Tuning an antibody Fv against prophage pi2 protein 40

The surface this antibody covers on prophage pi2 protein 40 is a helical stretch and its neighbouring loops, where hydrophobic side chains lie close to acidic ones. All structures and outcomes here are computed predictions, and none has been checked by experiment.

Target: MEKTIIIDGKQVRLKGTAATVKKYKAQFRRDLFADMFGLGIISPITPQDGSQPTIDLANADLSKVDFEVIYDLVWLYAKTANPEIADPITWLDGFDEFPISEIIPEIMDLIQSTMGAKKK

Starting design: VH: QVQLVQSGAEVKKPGASVKVSCKASGYTLTSYWTNWVRQAPRQGLEWMGMIYPKYGMRRYAQKFKDRVTMTRDTSTSTVYMELSSLRSEDTAVYYCARRNKKRSPPLGLMYWGQGTLVTVSS VL: DIVMTQTPLSLSVTPGQPASISCRSSESSVSRKGNTYFYWYLHKPGQPPQLLIYLVSNRASGVPDRFSGSGSGTDFTLKISRVEAEDVGVYYCMQSLGFTVTFGGGTKVEIK

Predicted complex (target, then binder):
């Protein structure tokens, strides 16, 4: 899945693939599902029917959220779309503004695709 | 022109619930967070939460988390805020609000509904 | 949770005189990755709140130049160089960082 969004008046190409979860772990040495649970975006309890954890945005407690996960994930999607962008910190320094509350709705379809991806 | 039109004033008894509507026109409701803010007499402005109607994504202020429910009907361009277990201190004017156009940097809450007075009395 | 404390709680000002309102945040309002999402609002009775200042120091459209905002870190100030009768109301600071919006407690401005 690929799309372009606007951040700080700049066009940013974003791409998610079946490899996104593995790339996140390789780059940040953290589990993407565990990090998204910390945001309250996914349920930690696997449904009894064996389905994947679900997106649960209605119960997220944003006052306690560390948005470093979102910065890292957006960068990973951007790096996947354009391998020439810099490391996460250098790339983010290129923006005067990086409004997380506006960015998350724009990437929700990528997040849902990544969270629903099978290990195949 | 961006416009937010809220439902009319309501009088409720303690323990009841109230559901306030906010109908959007002049913009695509599903493309913006809709915020809810209240102002009680002798109290300041209090942010209650927000909803992103496209996905139903919700964020509630901690104070209201257990009593507030925000919903939407995208077919009528309307969002709703429901507050349950009402108390006398919930007597307030309730506003829906949207920030200025999707741009960076955000310009704060620019567009406001006219307000809905909710009176909670025994 | 972020707590925003405004001082003073009220002002009684002679027309034409300056006014100054302070707001202190319990946490830095400067994003590590972005700008300072700090705002000032005026709430007049019977009207919705009105945005005055966005991103610390920028006046919203239609706001007179007698209003100015400043500050950094955790300390912010709204100044009215010459208070006029239409400036009466309750002034609120606001911070919008991440998914949370927090208002200050308000400062009531009245004319003597």
């Amino acid at each position: 899945m690929e799309k372009t969004i606007i951040i700080d008046g700049k066009q940013v190409r974003l791409k998610g693939t079946a490899a996104t979860v593995k790339k996140y772990k390789a780059q940040f040495r953290r589990d993407l599902f565990a990090d998204m649970f910390g945001l309250g975006i996914i349920s930690p309890i696997t449904p009894q029917d064996g389905s994947q954890p679900t997106i649960d945005l209605a119960n997220a407690d944003l006052s306690k959220v560390d948005f470093e996960v979102i910065y890292d994930l957006v960068w990973l999607y951007a790096k996947t779309a354009n391998p020439e962008i810099a490391d996460p910190i250098t790339w983010l320094d290129g923006f005067d503004e990086f409004p997380i509350s506006e960015i998350i709705p724009e990437i929700m379809d990528l997040i849902q695709s990544t969270m629903g991806a099978k290990k195949k | 022109q961006v416009q937010l039109v809220q439902s009319g004033a309501e009088v409720k008894k303690p323990g009841a619930s109230v559901k306030v509507s906010c109908k959007a026109s002049g913009y695509t409701l599903t493309s913006y967070w809709t915020n809810w803010v209240r102002q009680a007499p002798r109290q300041g402005l209090e942010w209650m939460g927000m909803i992103y109607p496209k996905y139903g994504m919700r964020r509630y202020a901690q104070k209201f988390k257990d009593r507030v429910t925000m919903t939407r009907d995208t077919s009528t361009s309307t969002v709703y805020m429901e507050l349950s277990s009402l108390r006398s201190e919930d007597t307030a004017v309730y506003y829906c609000a949207r920030r200025n156009k999707k741009r960076s940097p955000p310009l704060g809450l620019m567009y406001w509904g006219q307000g809905t007075l909710v009176t909670v009395s025994s | 949770d972020i707590v925003m404390t405004q001082t003073p709680l009220s002002l009684s000002v002679t027309p034409g005189q300056p006014a100054s309102i302070s707001c202190r945040s319990s946490e830095s309002s400067v994003s590590r990755k972005g700008n300072t999402y700090f705002y000032w609002y005026l709430h007049k009775p019977g009207q919705p709140p009105q945005l005055l200042i966005y991103l610390v120091s920028n006046r919203a459209s239609g706001v007179p130049d007698r209003f100015s905002g400043s500050g950094s870190g955790t300390d912010f100030t709204l100044k009215i160089s010459r208070v006029e009768a239409e400036d009466v109301g309750v002034y609120y600071c606001m911070q919008s960082l991440g998914f949370t919006v927090t208002f200050g407690g308000g400062t009531k401005v009245e004319i003597k």

Numbering runs sequentially along each chain, without an antibody scheme. Binder residues carry a VH or VL label, and unlabelled residues belong to the target.

At the start, VH Trp33, VH Tyr52, VH Tyr55 and VH Met57 gather around the target's Pro105 and Met108. VH Arg99 and VH Lys102 form salt bridges with Glu102 and Glu106, while VL Phe99 rests against a patch that includes Leu62 and Phe67. Each candidate is made from the reference, the best design so far, and compared with it.

1. Q: Would VH M57L/R58I hurt the binder's grip on the target? A: Yes, it is predicted to weaken binding. In CDR-H2 of the reference, VH Met57 lies against Leu57, Ile104, Pro105 and Met108, and VH Arg58 touches Ala58. The candidate trades a flexible chain for a branched one and removes a positive charge. It has no reliable modelled pose, so its contacts are unknown, and neither mutation can be blamed alone.

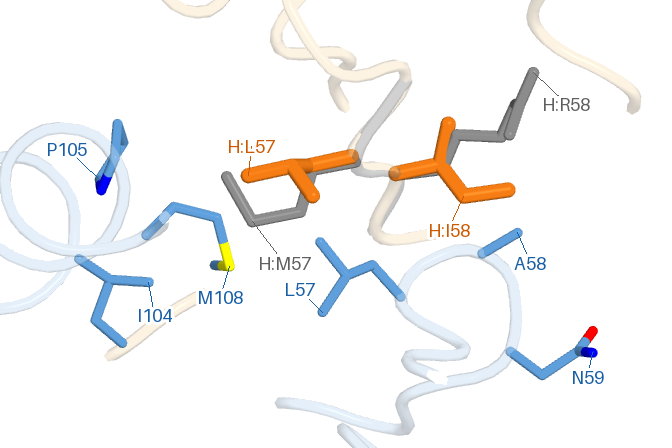
VH M57L/R58I overlaid on the reference pose near target Leu57, Ala58, Pro105 and Met108, with old side chains gray, new ones orange and target residues blue. Throughout, dashed lines are the polar contacts of just the one model drawn; the text counts only contacts that most of the models share.

2. Q: Does VH W33Y/Y55H strengthen binding? A: No, predicted binding gets weaker. VH Trp33 in CDR-H1 hydrogen-bonds to the Ser101 backbone and leans on Pro105, while VH Tyr55 in CDR-H2 meets Met108. Both replacements are smaller aromatics, but the candidate cannot be placed with confidence, so their effects on these contacts are unclear. The starting design remains the reference.

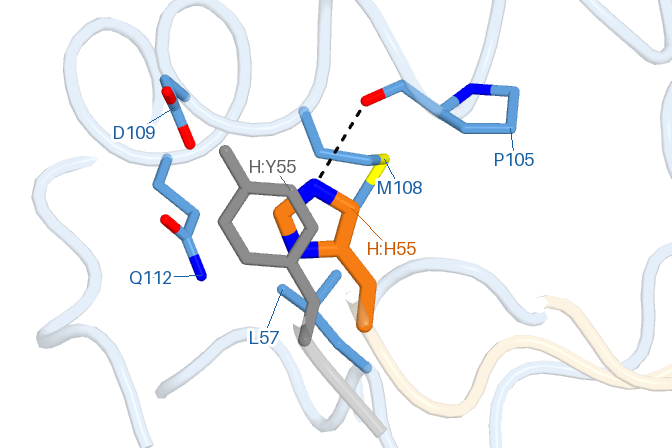
VH Y55H near target Pro105, Met108 and Gln112.

3. Q: Is VL G98E likely to gain or lose affinity? A: It is predicted to gain affinity. VL Gly98 in CDR-L3 only grazes Ser101. In a shifted pose, the glutamate lies along Pro99, Ile100 and Ser101, hydrogen-bonding to the backbone of the latter two and to the serine side chain. A carboxylate suits the exposed backbone NH groups at the start of a helix, which plausibly explains the gain. This candidate becomes the reference.

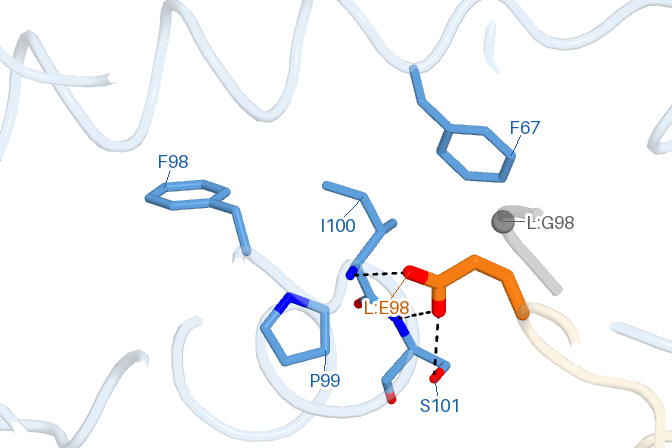
VL G98E beside target Pro99, Ile100 and Ser101.

4. Q: Could VH Y55L boost binding? A: No, predicted binding drops sharply. Leucine keeps hydrophobic character at the position that faces Met108 in the starting design, but it lacks tyrosine's flat ring, reach and hydroxyl. No trustworthy pose emerges to show what matters, though hydrophobicity alone seems insufficient here. The tyrosine stays.

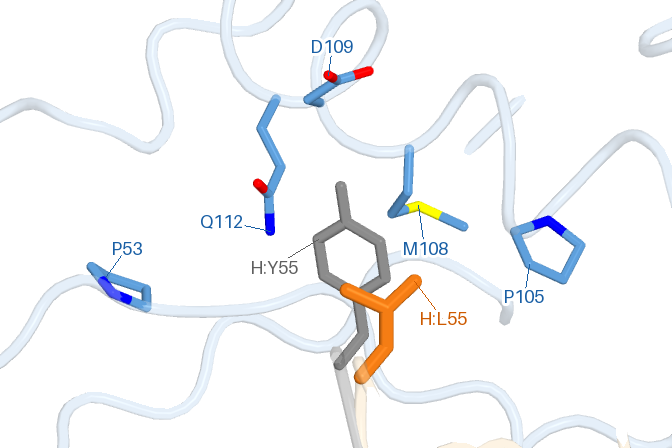
VH Y55L near target Pro105, Met108 and Asp109.

5. Q: Would VH K102N/R103N loosen the binder's hold? A: No, binding is expected to hold steady. In CDR-H3, VH Lys102 gives up its salt bridge with Glu106, and the asparagine touches Glu102 instead. VH Arg103 contacts Ile6, whereas its replacement finds no lasting partner. Neither positive charge appears essential, but without a gain the reference is unchanged.

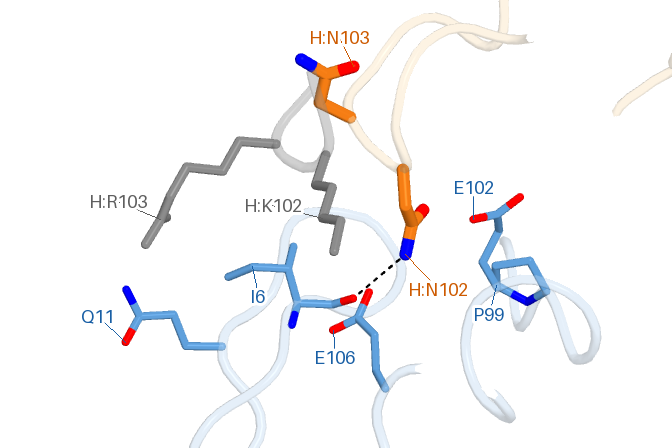
VH K102N/R103N with target Ile6, Glu102 and Glu106.

6. Q: Does VH R59E make binding stronger? A: No, modelled binding stays about the same. VH Arg59 in CDR-H2 hydrogen-bonds to the Leu57 backbone and rests on Leu62. Glutamate instead puts a negative charge near Asp61, and VH Arg58 loses a backbone hydrogen bond with Ala58. New packing may compensate: VH Tyr55 and VH Met57 reach Leu57, and VL Glu98 reaches Phe67. The mutation is not kept.

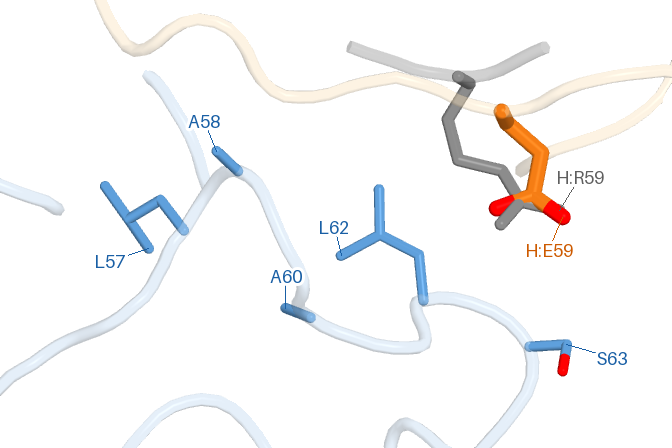
VH R59E near target Leu57, Ala60 and Leu62.

7. Q: Should VH R59N gain or lose affinity? A: Probably neither, as predicted affinity holds. The short asparagine gives up the arginine's contacts and just brushes Leu62 and Ser63. The pose shifts, losing contacts from VH Arg58 to Ala58 and from VL Asn35 to Glu97. In exchange, VH Trp33 meets Leu62, VL Ser31 hydrogen-bonds to Glu97 and VL Arg32 pairs with Asp93. The trade looks even, and the reference stands.

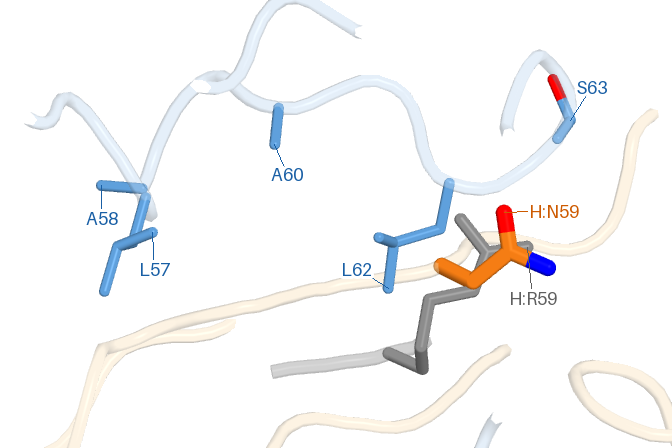
VH R59N near target Leu57, Leu62 and Ser63.

8. Q: Could VL Y37R enhance binding? A: Yes, it is predicted to boost binding. VL Tyr37 in CDR-L1 hydrogen-bonds to Glu97, and arginine turns that contact into a salt bridge. Matching this acidic loop residue with a positive charge seems to outweigh the loss of VL Asn35's packing against it. The mutation joins VL G98E in the reference.

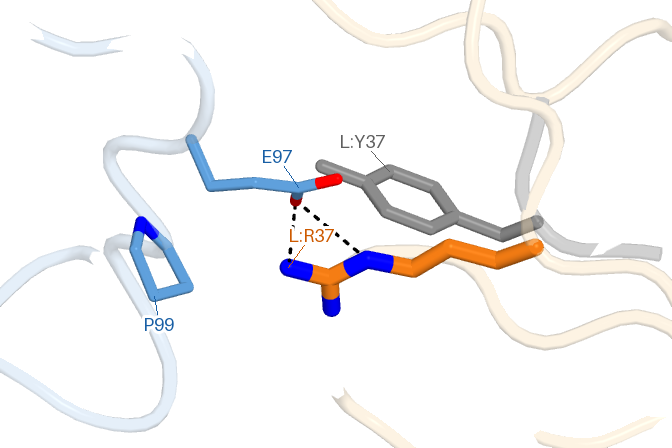
VL Y37R with target Glu97 and Pro99.

9. Q: Would VH Y32S/R103Q hurt the grip on the target? A: No, it improves predicted binding. Neither tyrosine nor serine at VH position 32, in CDR-H1, keeps up contact with the target, and the glutamine drops VH Arg103's contact with Ile6. The gains appear elsewhere: VH Tyr55 adds a backbone hydrogen bond to Thr54 and packing with Gln112, and VH Arg58 forms a salt bridge with Asp56. The effect looks indirect and cannot be assigned to either mutation. Both are carried forward.

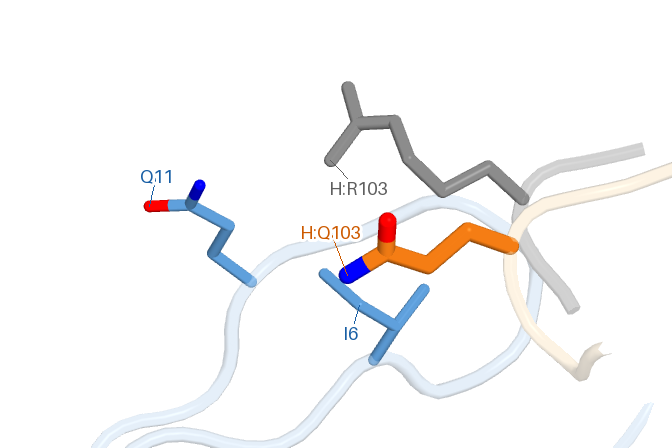
VH R103Q with target Ile6 and Gln11.

10. Q: Does VH G56Q tighten binding? A: No, computed binding is about the same. VH Gly56 in CDR-H2 only skims Asp56, and glutamine does no more despite its length. There seems to be room for a side chain here but little for it to engage, and the reference keeps glycine.

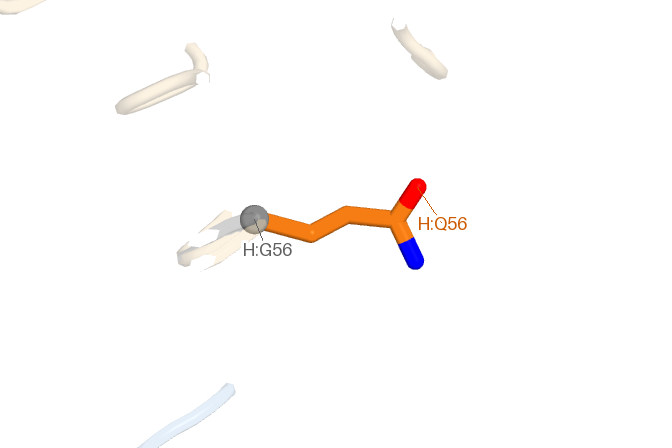
VH G56Q, with no target residue close enough to be drawn.

11. Q: Is affinity likely to rise or fall with VH Y55T? A: Likely neither, since the prediction stays level. VH Tyr55 spans Pro105, Met108 and Gln112 and bonds to Thr54, whereas threonine hardly reaches Pro105. VH Arg58 also loses contacts with Asp56, Leu57 and Ala58. However, Glu106 gains a hydrogen bond and packing from VH Tyr52, plus a salt bridge from VH Lys54, which may offset the losses. The ring is therefore dispensable in this background, although leucine fares badly in an earlier one. The reference is unchanged.

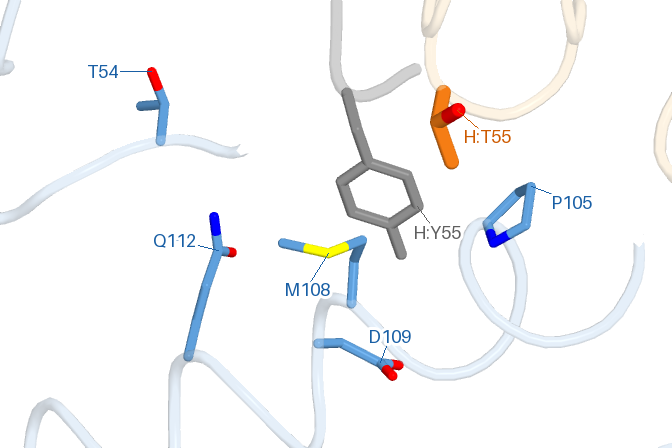
VH Y55T near target Thr54, Pro105, Met108 and Gln112.

12. Q: Could VH M57L/R59Y boost binding? A: No, it is expected to reduce binding. Leucine keeps the methionine's contacts with Pro105 and Met108 but misses Ile55 and Ile104. Tyrosine lies against Leu62 and Ser63 without the arginine's hydrogen bonds to the Leu57 and Ala60 backbone. The pose shifts, and VH Arg58 swaps its Asp56 salt bridge for contacts with Asn59. Since VH position 59 tolerates other mutations, suspicion falls on the leucine, but it is never tested alone. Neither mutation is kept.

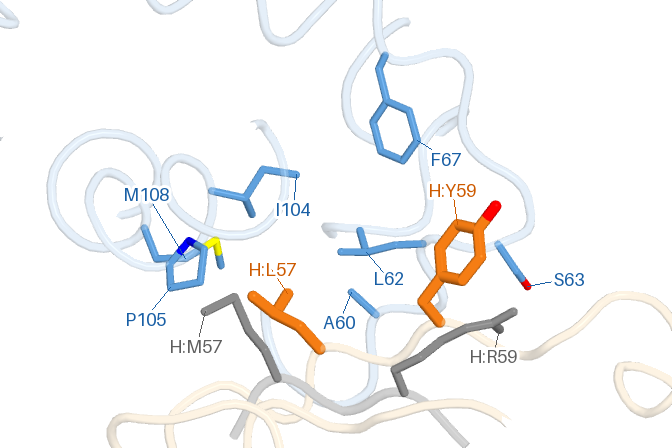
VH M57L/R59Y with target Leu62, Ser63, Ile104, Pro105 and Met108.

13. Q: Would VH W33Y on its own weaken the grip? A: Yes, modelled binding weakens. Tyrosine preserves the tryptophan's hydrogen bond to the Ser101 backbone and its contact with Pro105, and even adds Leu62, so local contacts do not explain the loss. The cost may lie in a shifted pose, where CDR-H2 finds some new contacts but VH Tyr55 lets go of Thr54 and Gln112, and VH Met57 leaves Ile55. Tryptophan stays.

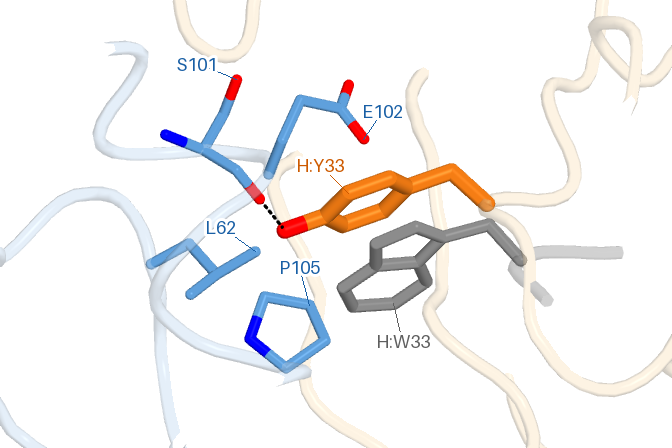
VH W33Y beside target Leu62, Ser101 and Pro105.

14. Q: Does VH Y52P/Y55R strengthen binding? A: No, predicted binding gets far weaker. Both tyrosines rest on Pro105 in the reference. Proline could distort CDR-H2, and arginine brings a charge toward a largely hydrophobic patch. With no dependable pose and two simultaneous mutations, these remain conjectures. The candidate is set aside.

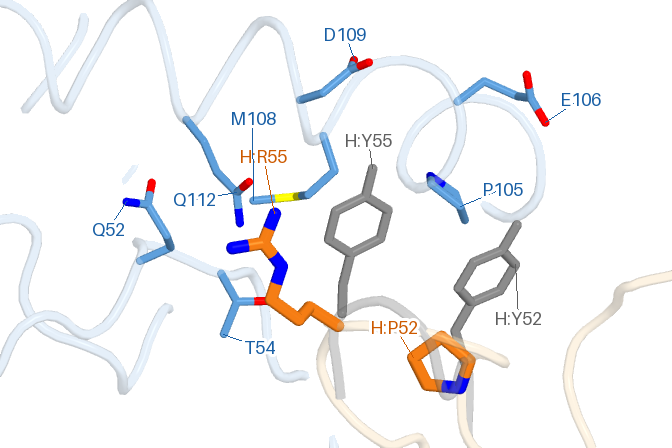
VH Y52P/Y55R overlaid on the reference pose near target Thr54, Pro105, Met108 and Gln112.

15. Q: Is VH M57G likely to gain or lose affinity? A: It is predicted to lose a great deal. Methionine nestles among Ile55, Ile104, Pro105 and Met108, while glycine makes no stable contact. The pose moves, breaking the links from VH Tyr55 to Thr54 and Gln112 and from VH Arg58 to Asp56. New polar contacts with Glu106 and Glu97 apparently cannot make up for this, and the reference keeps methionine.

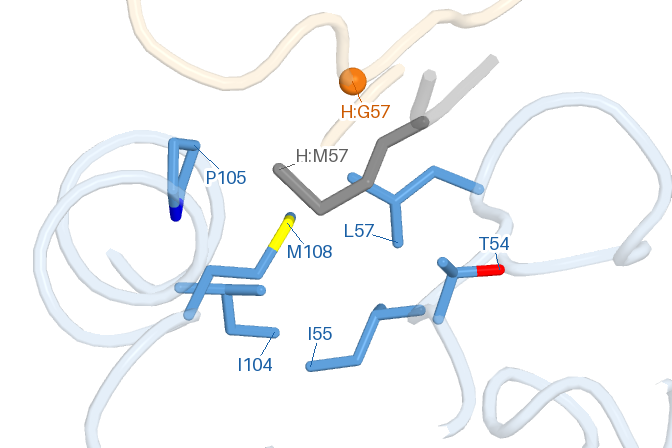
VH M57G with target Ile55, Ile104, Pro105 and Met108.

The best design overall is candidate 9, which carries VH Y32S/R103Q and VL G98E/Y37R. Its predicted binding is far better than that of the starting design, and its interface is modelled with confidence.

Final design: VH: QVQLVQSGAEVKKPGASVKVSCKASGYTLTSSWTNWVRQAPRQGLEWMGMIYPKYGMRRYAQKFKDRVTMTRDTSTSTVYMELSSLRSEDTAVYYCARRNKKQSPPLGLMYWGQGTLVTVSS VL: DIVMTQTPLSLSVTPGQPASISCRSSESSVSRKGNTRFYWYLHKPGQPPQLLIYLVSNRASGVPDRFSGSGSGTDFTLKISRVEAEDVGVYYCMQSLEFTVTFGGGTKVEIK

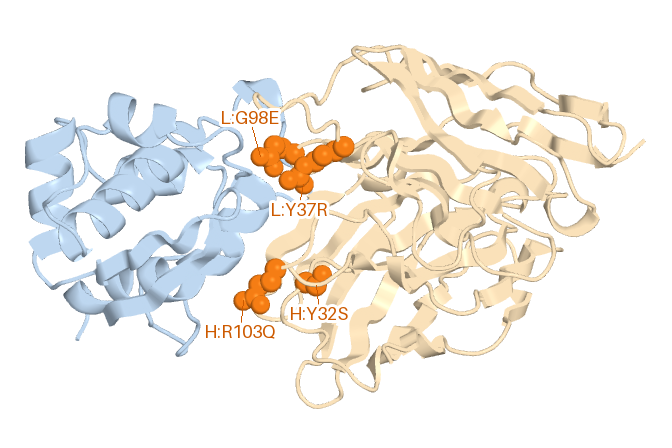
The whole final complex, with the target pale blue, the binder pale orange and the side chains that differ from the start as orange spheres.

So what does this target want from a binder? The predictions favor a hydrophobic core, with a long, flexible methionine at VH 57 against Ile104, Pro105 and Met108, and tryptophan at VH 33 spanning Ser101 and Pro105. VH Tyr52 and VL Phe99 add aromatic packing and VH Arg99 pairs with Glu102, although none of these three is tested alone. Around the core, the favored partners are polar: glutamate at VL 98 for the helix start at Ile100 and Ser101, and arginine at VL 37 for Glu97. Serine at VH 32 with glutamine at VH 103 also helps, apparently indirectly.

VH positions 56, 59 and 102 look more forgiving, and VH 55 accepts tyrosine or threonine. The predictions argue against leucine at VH 55, tyrosine at VH 33, the VH Y52P/Y55R pair and removing the side chain at VH 57, where even leucine appears only in candidates that rank worse.